# Side-Chain Changes in a Minibinder Against Altered Inheritance of Mitochondria Protein 41

The target was Altered inheritance of mitochondria protein 41 from the fungal group Marasmiineae, possibly represented here by a single domain. The site was a mostly helical surface that mixed charged, polar and nonpolar side chains.

Target sequence: MFPRYSSSLLLLARRYSTTAENDLRKALNSRVKDAMKSKNQLASTTLRSVLSEINAADKAASSPVSSSAIISIIRKAHARRQDSATQFTQASRPDLAEKELKEAELLEEFLPPLLSQDQVDTHLREVIGTLTPEEKAAGPKITGKIFKMFYGKVDKSVVDPEMVKKRVGVLLAEA

Starting binder, 71 residues long: DLILLSALIKRLGRQMKNYIDYIMEIARKEGMPPSEDNEKIIELLKEFKEEVKEEIEELIRMIEKVIKKMQ

The two are predicted to dock like this:
């Protein structure tokens, strides 16, 4: 009996886009080439900007940076555009805000989803559960240890650090 | 007004850096190779010229507006 192997793997691969995780550089470069061929200037300039930052990081490290580092670069580029859109909106320039938001939307295509609050809580409860009652009672000092243990098992690029900080406080109060 | 001016300057700087970095990457990676690479660089310089022109004109208009409001 031979298992039906290929169709389930194909659906999983297409659904999760493992190419984006493993070959993010390739996806970015391919998207730039497509944008230039179709004369989509917004896409080509946006993606070239991110590739330039990645190349600079590679040179600073003297080697290709990790996918986690590339995701962090893209998240920062996304945040800058959202901040600019807020500034343009505040200055009554929604036309310029829209340009910034369209660039941010394009960058979202390359970002993995952030862990949900429930997923973060699961990991945090696991970490907090390893602490002794004395450690739990230590107050602010234990927060640093919890962060160290949490980020030792969860990649910084897939969590919102403000949410993690908030949830640590909530879950410690429950304990 | 100063918030808008700051945002415009940041955006213009981002666009200029983007074009300059990409043009230099083409030139560095391939040296100064034959006409095909020159055509790519010329096309990018034309895009750069048009985008910079529009952004600088917007910046100048905003600077004039800020000056007028402060008088």
């Amino acid at each position: 009996m031979f298992p039906r192997y290929s169709s389930s793997l194909l659906l999983l691969a297409r659904r999760y886009s493992t190419t984006a995780e493993n070959d993010l550089r390739k996806a970015l470069n391919s998207r730039v080439k497509d944008a230039m061929k179709s004369k989509n200037q917004l896409a080509s300039t946006t993606l070239r900007s991110v590739l330039s930052e990645i190349n600079a990081a590679d040179k600073a490290a003297s080697s290709p940076v990790s996918s986690s580092a590339i995701i962090s670069i893209i998240r920062k580029a996304h945040a800058r555009r959202q901040d600019s859109a807020t500034q343009f909106t505040q200055a009554s320039r929604p036309d310029l805000a829209e340009k910034e938001l369209k660039e941010a939307e394009l960058l979202e295509e390359f970002l993995p989803p952030l862990l949900s609050q429930d997923q973060v809580d699961t990991h945090l409860r696991e970490v907090i559960g390893t602490l002794t009652p004395e450690e739990k009672a230590a107050g602010p000092k234990i927060t640093g240890k919890i962060f160290k243990m949490f980020y030792g098992k969860v990649d910084k690029s897939v969590v919102d650090p403000e949410m993690v900080k908030k949830r640590v406080g909530v879950l410690l109060a429950e304990a | 007004d100063l918030i808008l001016l700051s945002a415009l300057i940041k955006r213009l700087g981002r666009q200029m850096k983007n074009y300059i970095d990409y043009i230099m990457e083409i030139a560095r990676k391939e040296g100064m190779p034959p006409s095909e690479d020159n055509e790519k660089i010329i096309e990018l310089l034309k895009e750069f010229k048009e985008e910079v022109k529009e952004e600088i004109e917007e910046l100048i208009r905003m600077i004039e507006k800020v000056i007028k409001k402060m008088q």

All structures and effects described here were computed, and none was measured by experiment. Each step made one change to the binder and compared the result with the baseline, the best design up to that point.

## Step 1: R11H

Carrying R11H, the modelled complex appeared less stable than the starting design, so R11 stayed. The change replaced a long, positive side chain in the binder's first helix with a shorter, mostly neutral ring. Neither design could be placed reliably on the target, so contacts could not explain the difference.

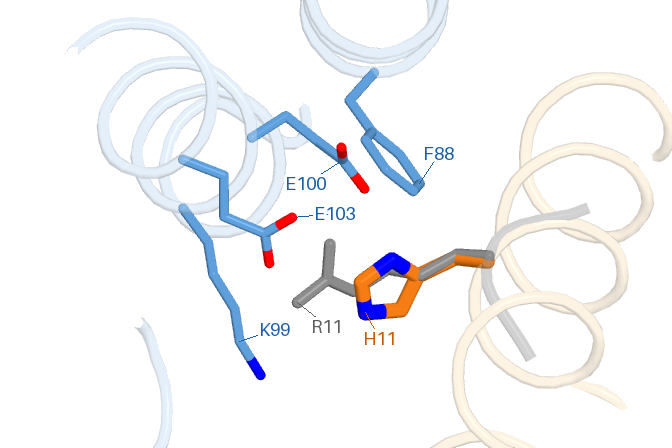
R11H, with the old side chain in gray, the new one in orange, and target residues F88, K99, E100 and E103 in blue. Dashes in these pictures mark polar contacts in a single prediction; the text counts only contacts that most of the models share.

## Step 2: M62L

In the M62L variant, the binder's predicted hold on the target was stronger, and this design became the baseline. The binder now had a well-defined placement, yet L62, in its second helix, made no consistent contact with the target. Leucine is less flexible than methionine and may have steadied the binder's own packing, although the contacts left the cause open.

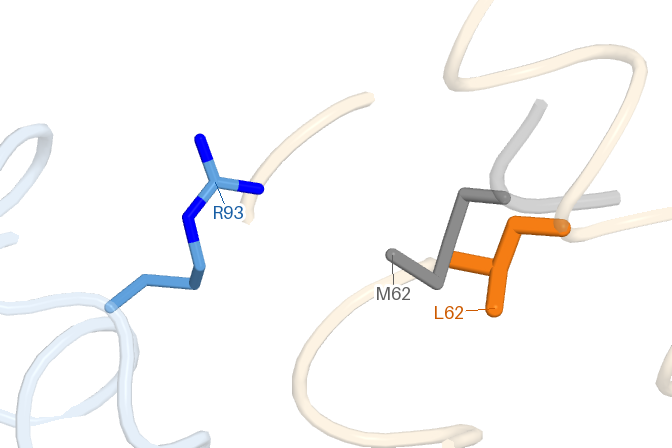
M62L, shown with target R93.

## Step 3: E51Y

With E51Y, predicted affinity for the target worsened. In the second helix, E51 had formed a hydrogen bond to target Q41, which the tyrosine only grazed. Elsewhere, binder I3 and A7 lost their packing against target Q87, binder L8 met target L96, and binder N18 exchanged a hydrogen bond to the backbone of target T45 for one to target S49. A bulky, neutral ring in place of an acid may have shifted the whole interface.

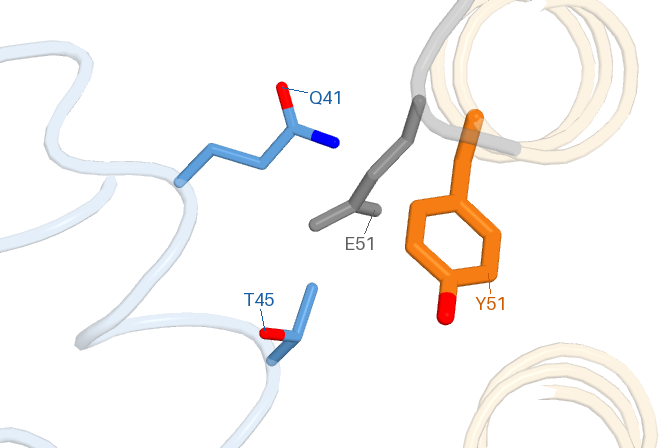
E51Y, shown with target Q41 and T45.

## Step 4: E58N

The binder with E58N was a weaker predicted hit than the baseline. E58, in the second helix, had formed a salt bridge with R93 in a target loop. Asparagine is shorter and uncharged, so it probably could not replace that pairing, and the variant had no dependable binding geometry.

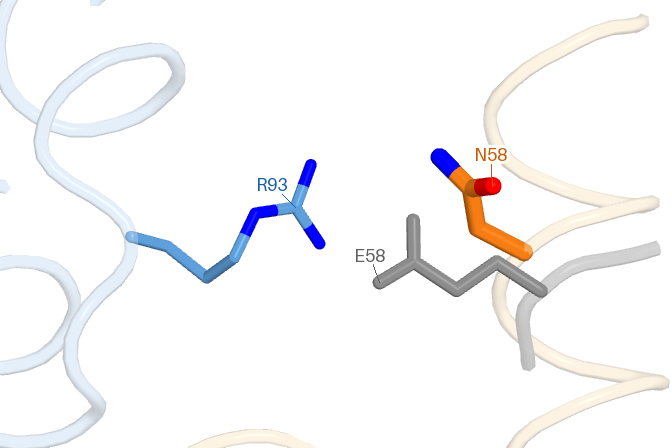
E58N, shown with target R93.

## Step 5: A7F

The A7F variant was dropped, as it was predicted to bind far worse. A7, in the first helix, had rested against target Q87 and F88, whereas with phenylalanine the binder's placement became uncertain. Alanine lets helices approach closely, and there was probably no room here for an aromatic ring.

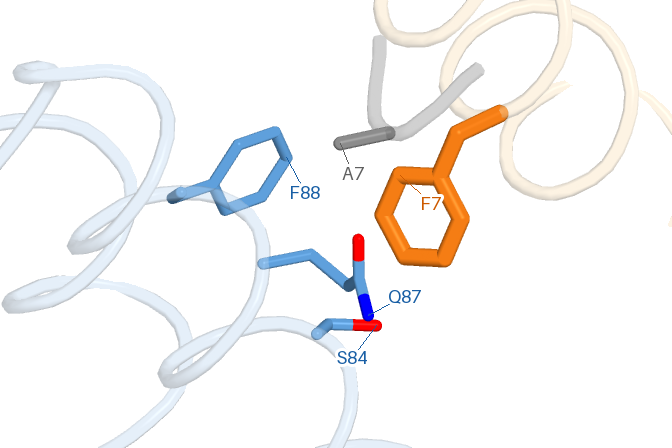
A7F, shown with target S84, Q87 and F88.

## Step 6: R14N

Carrying R14N, the modelled complex appeared far less stable than the baseline and had no reliable arrangement. From the first helix, R14 had formed salt bridges with target E100 and E103 while lying against target R81. The acids presumably offset the repulsion between the arginines. Asparagine offered neither the charge nor the reach for that role.

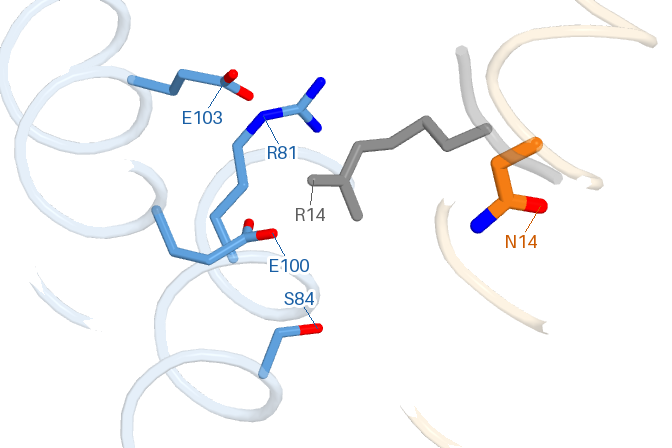
R14N, shown with target R81, S84, E100 and E103.

## Step 7: E58D

In the E58D variant, the binder's computed hold was weaker. Aspartate kept the negative charge but was one methylene group shorter, and the salt bridge to target R93 dwindled to a marginal contact. Charge alone therefore seemed insufficient at this position.

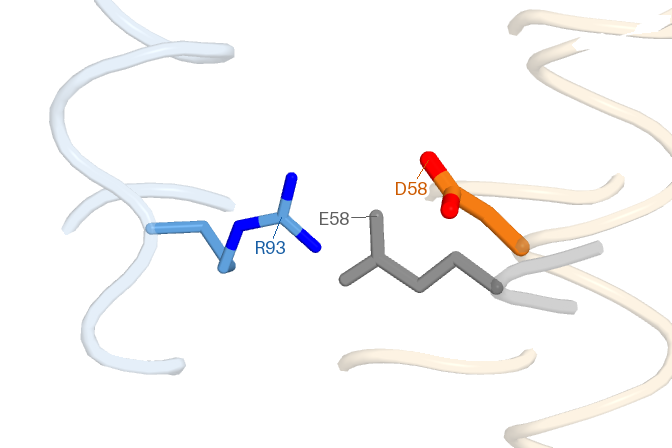
E58D, shown with target R93.

## Step 8: E58Q

With E58Q, predicted affinity fell, and the binder could no longer be positioned with confidence. Glutamine has about the length of glutamate but cannot form a salt bridge with target R93. Together with E58N and E58D, this suggested that the position needed both length and negative charge.

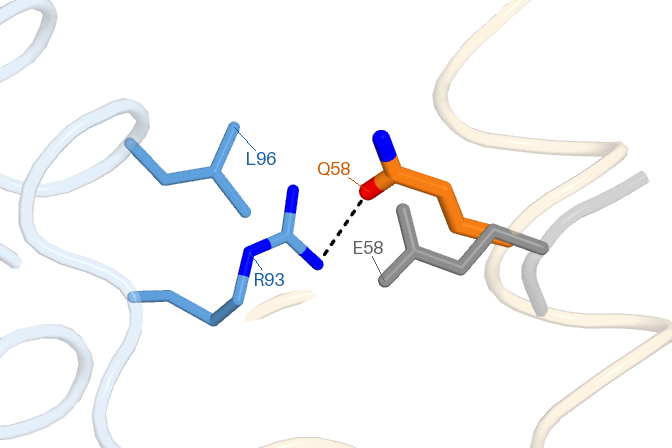
E58Q, shown with target R93 and L96.

## Step 9: F48D

The binder with F48D was predicted to be a hit comparable to the baseline, which kept F48. In that baseline, this second-helix phenylalanine had no persistent target contact. Aspartate formed hydrogen bonds to target Q41 and T45, while binder I41 gained packing against target M36, and binder L44 against target M36 and K39. The added contacts brought no net benefit, perhaps because drawing a charged group out of water carries a cost.

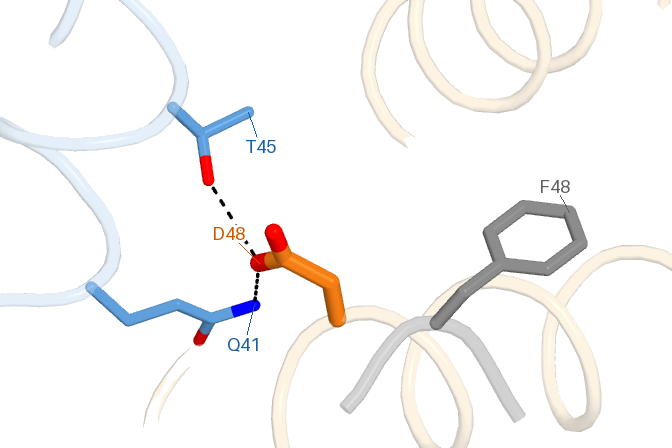
F48D, shown with target Q41 and T45.

## Step 10: S6K

The S6K variant was set aside, with binding predicted to be worse. S6, in the first helix, had only brushed target Q87, and the lysine variant lacked a trustworthy placement. Losing so faint a contact explained little, though the added bulk or charge may have been unfavorable.

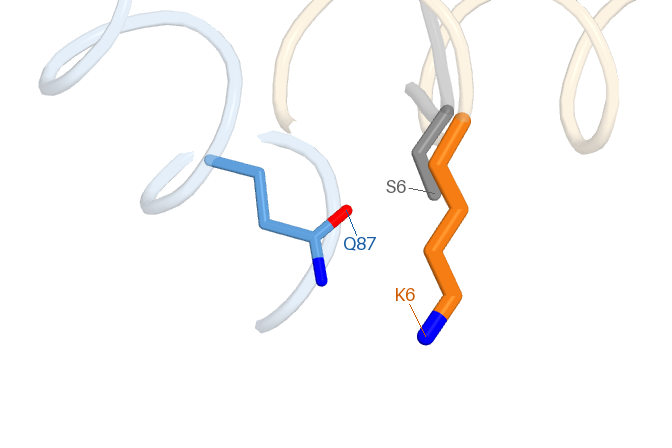
S6K, shown with target Q87.

## Step 11: I23A

Carrying I23A, the modelled complex appeared about as stable as the baseline, and the change was not adopted. Neither isoleucine nor alanine at this first-helix position made lasting contact with the target, which plausibly explained why trimming the side chain mattered little.

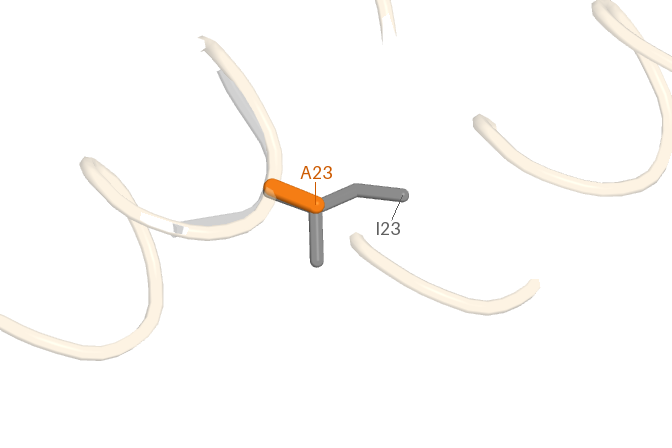
I23A, with no target residue close enough to be drawn.

## Step 12: E51M

In the E51M variant, the binder's predicted hold was weaker and its placement was uncertain. Methionine is flexible like glutamate, but lacks the carboxylate that had met target Q41. Since it failed without tyrosine's bulk, the loss of acidic character was a plausible common cause.

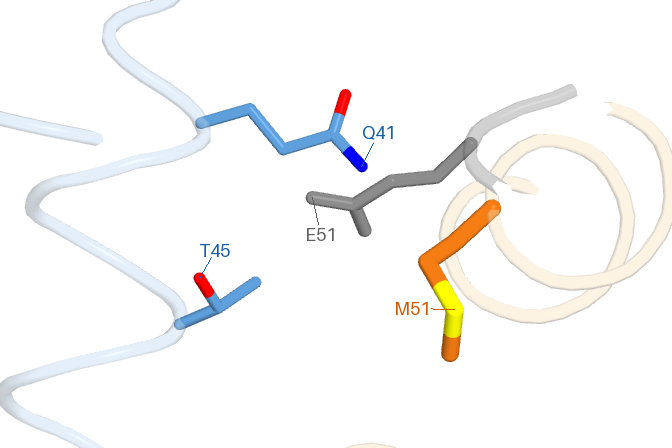
E51M, shown with target Q41 and T45.

## Step 13: E51K

With E51K, predicted affinity worsened greatly, and no reliable binding geometry emerged. The change replaced the acid that had bonded to target Q41 with a longer, positive side chain. Reversing the charge cost more than removing it, which suggested an electrostatic preference. Target Q41 is neutral, however, so that contact alone did not explain the size of the loss.

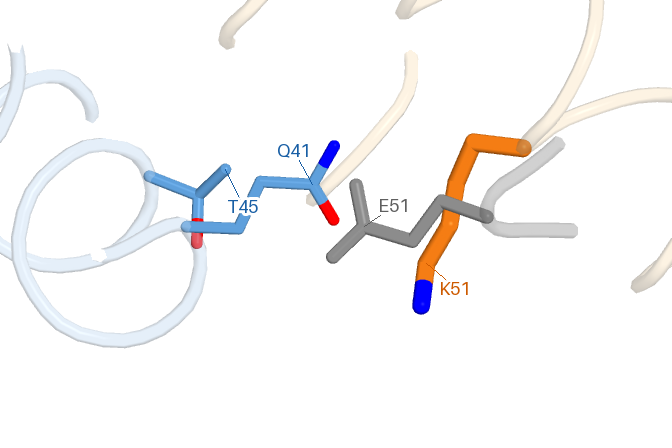
E51K, shown with target Q41 and T45.

## Step 14: R11M

The binder with R11M was a weaker computed hit than the baseline. R11 had packed against target F88 and E100 and formed salt bridges with target E100 and E103. Methionine preserved only the contact with F88. Binder A7 also lost its packing against target Q87, and a new salt bridge from binder E55 to target K99 did not make up the deficit. Arginine apparently suited the position because it joined a nonpolar stem to a charged tip.

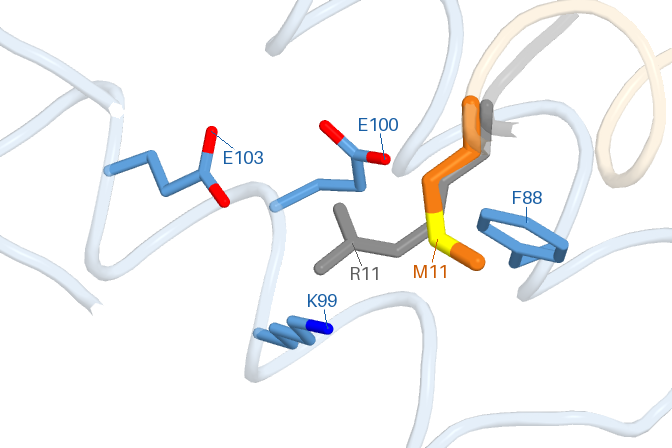
R11M, shown with target F88, K99, E100 and E103.

## Step 15: K65E

The K65E variant was dropped because it was predicted to bind worse. K65, late in the second helix, had no regular partner on the target, and glutamate made only a glancing contact with target R93. An acid near an arginine might seem favorable, but no salt bridge formed, and the contacts did not account for the decline.

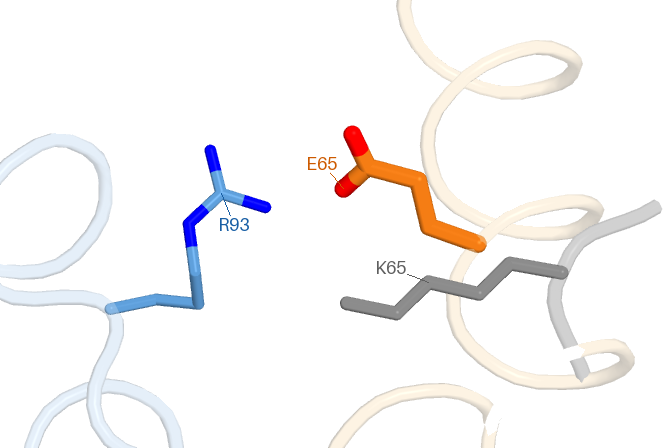
K65E, shown with target R93 and with the old binder superimposed on the new pose.

## Step 16: I41E

Carrying I41E, the modelled complex appeared far more stable, and M62L/I41E became the baseline. I41, in the second helix, had not engaged the target consistently. Glutamate packed against target M36 and formed a salt bridge with target R48, which also gained a bridge from binder E25. This gathering of acids around the arginine probably drove the improvement.

Elsewhere, binder R11 came to lie against the like-charged target K99. Binder R14 lost its bridge to target E103, and binder N18 lost a hydrogen bond to the backbone of target S49.

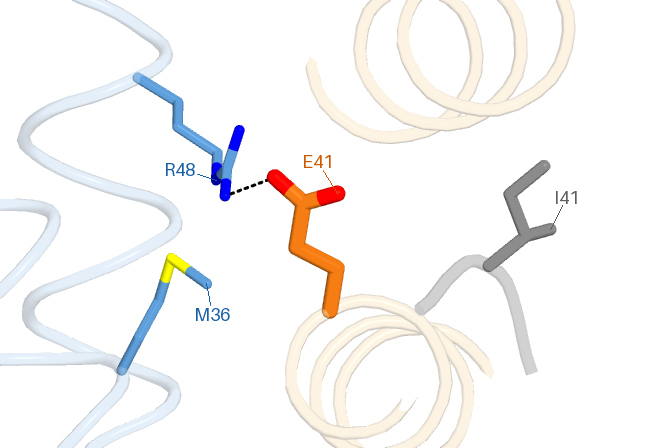
I41E, shown with target M36 and R48 and with the old binder superimposed on the new pose.

## Step 17: D37E

In the D37E variant, the binder's predicted hold was stronger, and the change joined the baseline. D37, early in the second helix, had lightly touched target M36, whereas E37 had no stable target contact. The benefit was therefore probably indirect, perhaps reflecting glutamate's greater tendency to form helices.

Binder Y22 gained hydrogen bonds to target S44 and the backbone of target T45, and binder N18 moved its packing from target S49 to T45. Binder R11 lost its close like-charge approach to target K99, and binder L4 lost its packing against target R93.

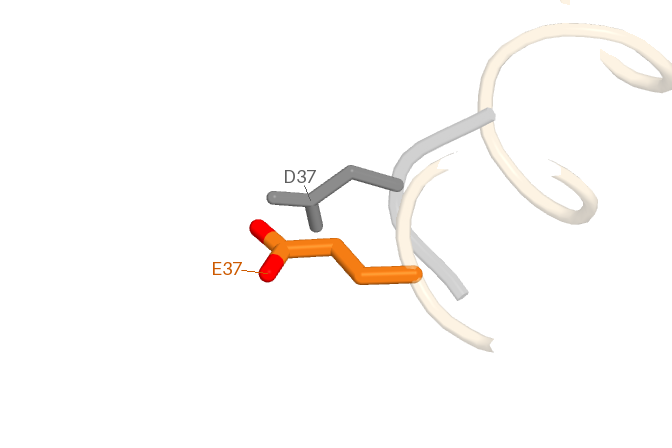
D37E, with the old binder superimposed on the new pose and no target residue close enough to be drawn.

## Step 18: E51D

With E51D, predicted affinity was about maintained, and the baseline kept E51. Glutamate had both packed against target Q41 and formed a hydrogen bond to it, while aspartate retained only the packing. Set beside the tyrosine, methionine and lysine variants, albeit on an earlier baseline, this suggested that negative charge mattered more here than the hydrogen bond.

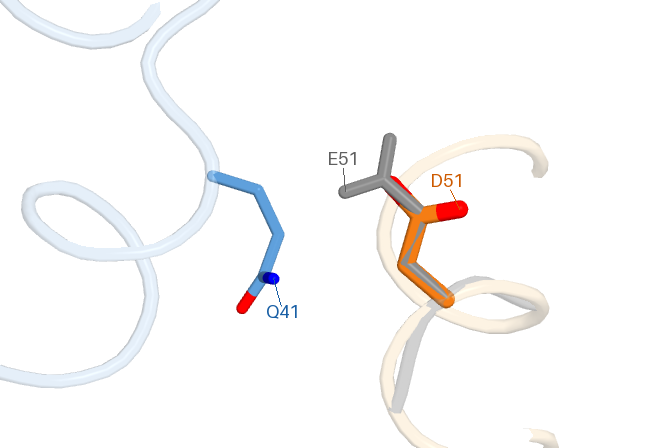
E51D, shown with target Q41.

## What the target wants from a binder

The best design overall was D37E/I41E/M62L. It ranked far above the start, and its interface was predicted with confidence.

Final binder sequence: DLILLSALIKRLGRQMKNYIDYIMEIARKEGMPPSEENEKEIELLKEFKEEVKEEIEELIRLIEKVIKKMQ

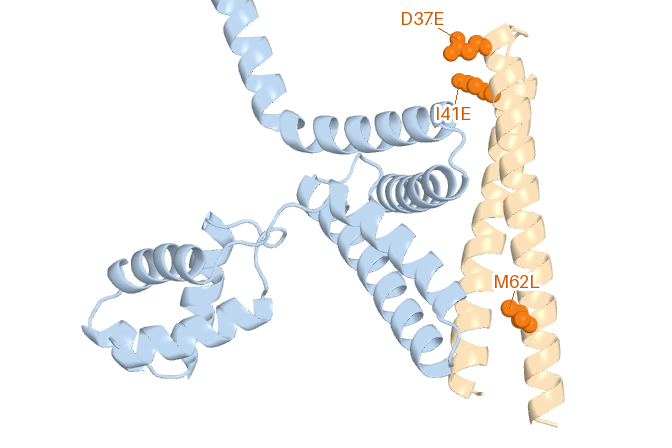
The whole final complex, with the target in pale blue, the binder in pale orange, and side chains that differ from the start as orange spheres.

On the binder's first helix, the predictions favored nonpolar I3, L4, A7 and L8 against the target patch of Q87, F88 and A91, with position 7 kept small. They favored arginines at binder positions 11 and 14, facing the acidic patch of target E100 and E103. Further along, binder K17 and D21 formed hydrogen bonds to target S52, and binder N18 and Y22 met target T45, although these positions were not varied.

On the second helix, binder L44, L45 and F48 covered target M36 and its neighbors, though aspartate had earlier been tolerated at position 48. Binder E55 paired with target K99. The predictions favored either acid at binder position 51, and glutamate at positions 41 and 58. The bridges from those glutamates to target R48 and R93 appeared in earlier baselines but were not among the final model's firm contacts, so those explanations remained tentative. Binder E37 and L62 seemed to help indirectly.

The predictions weighed most heavily against a bulky ring at binder position 7, a short neutral residue at 14 and a positive charge at 51. They also disfavored replacing binder R11, shortening or neutralizing E58, and introducing lysine at position 6 or glutamate at 65.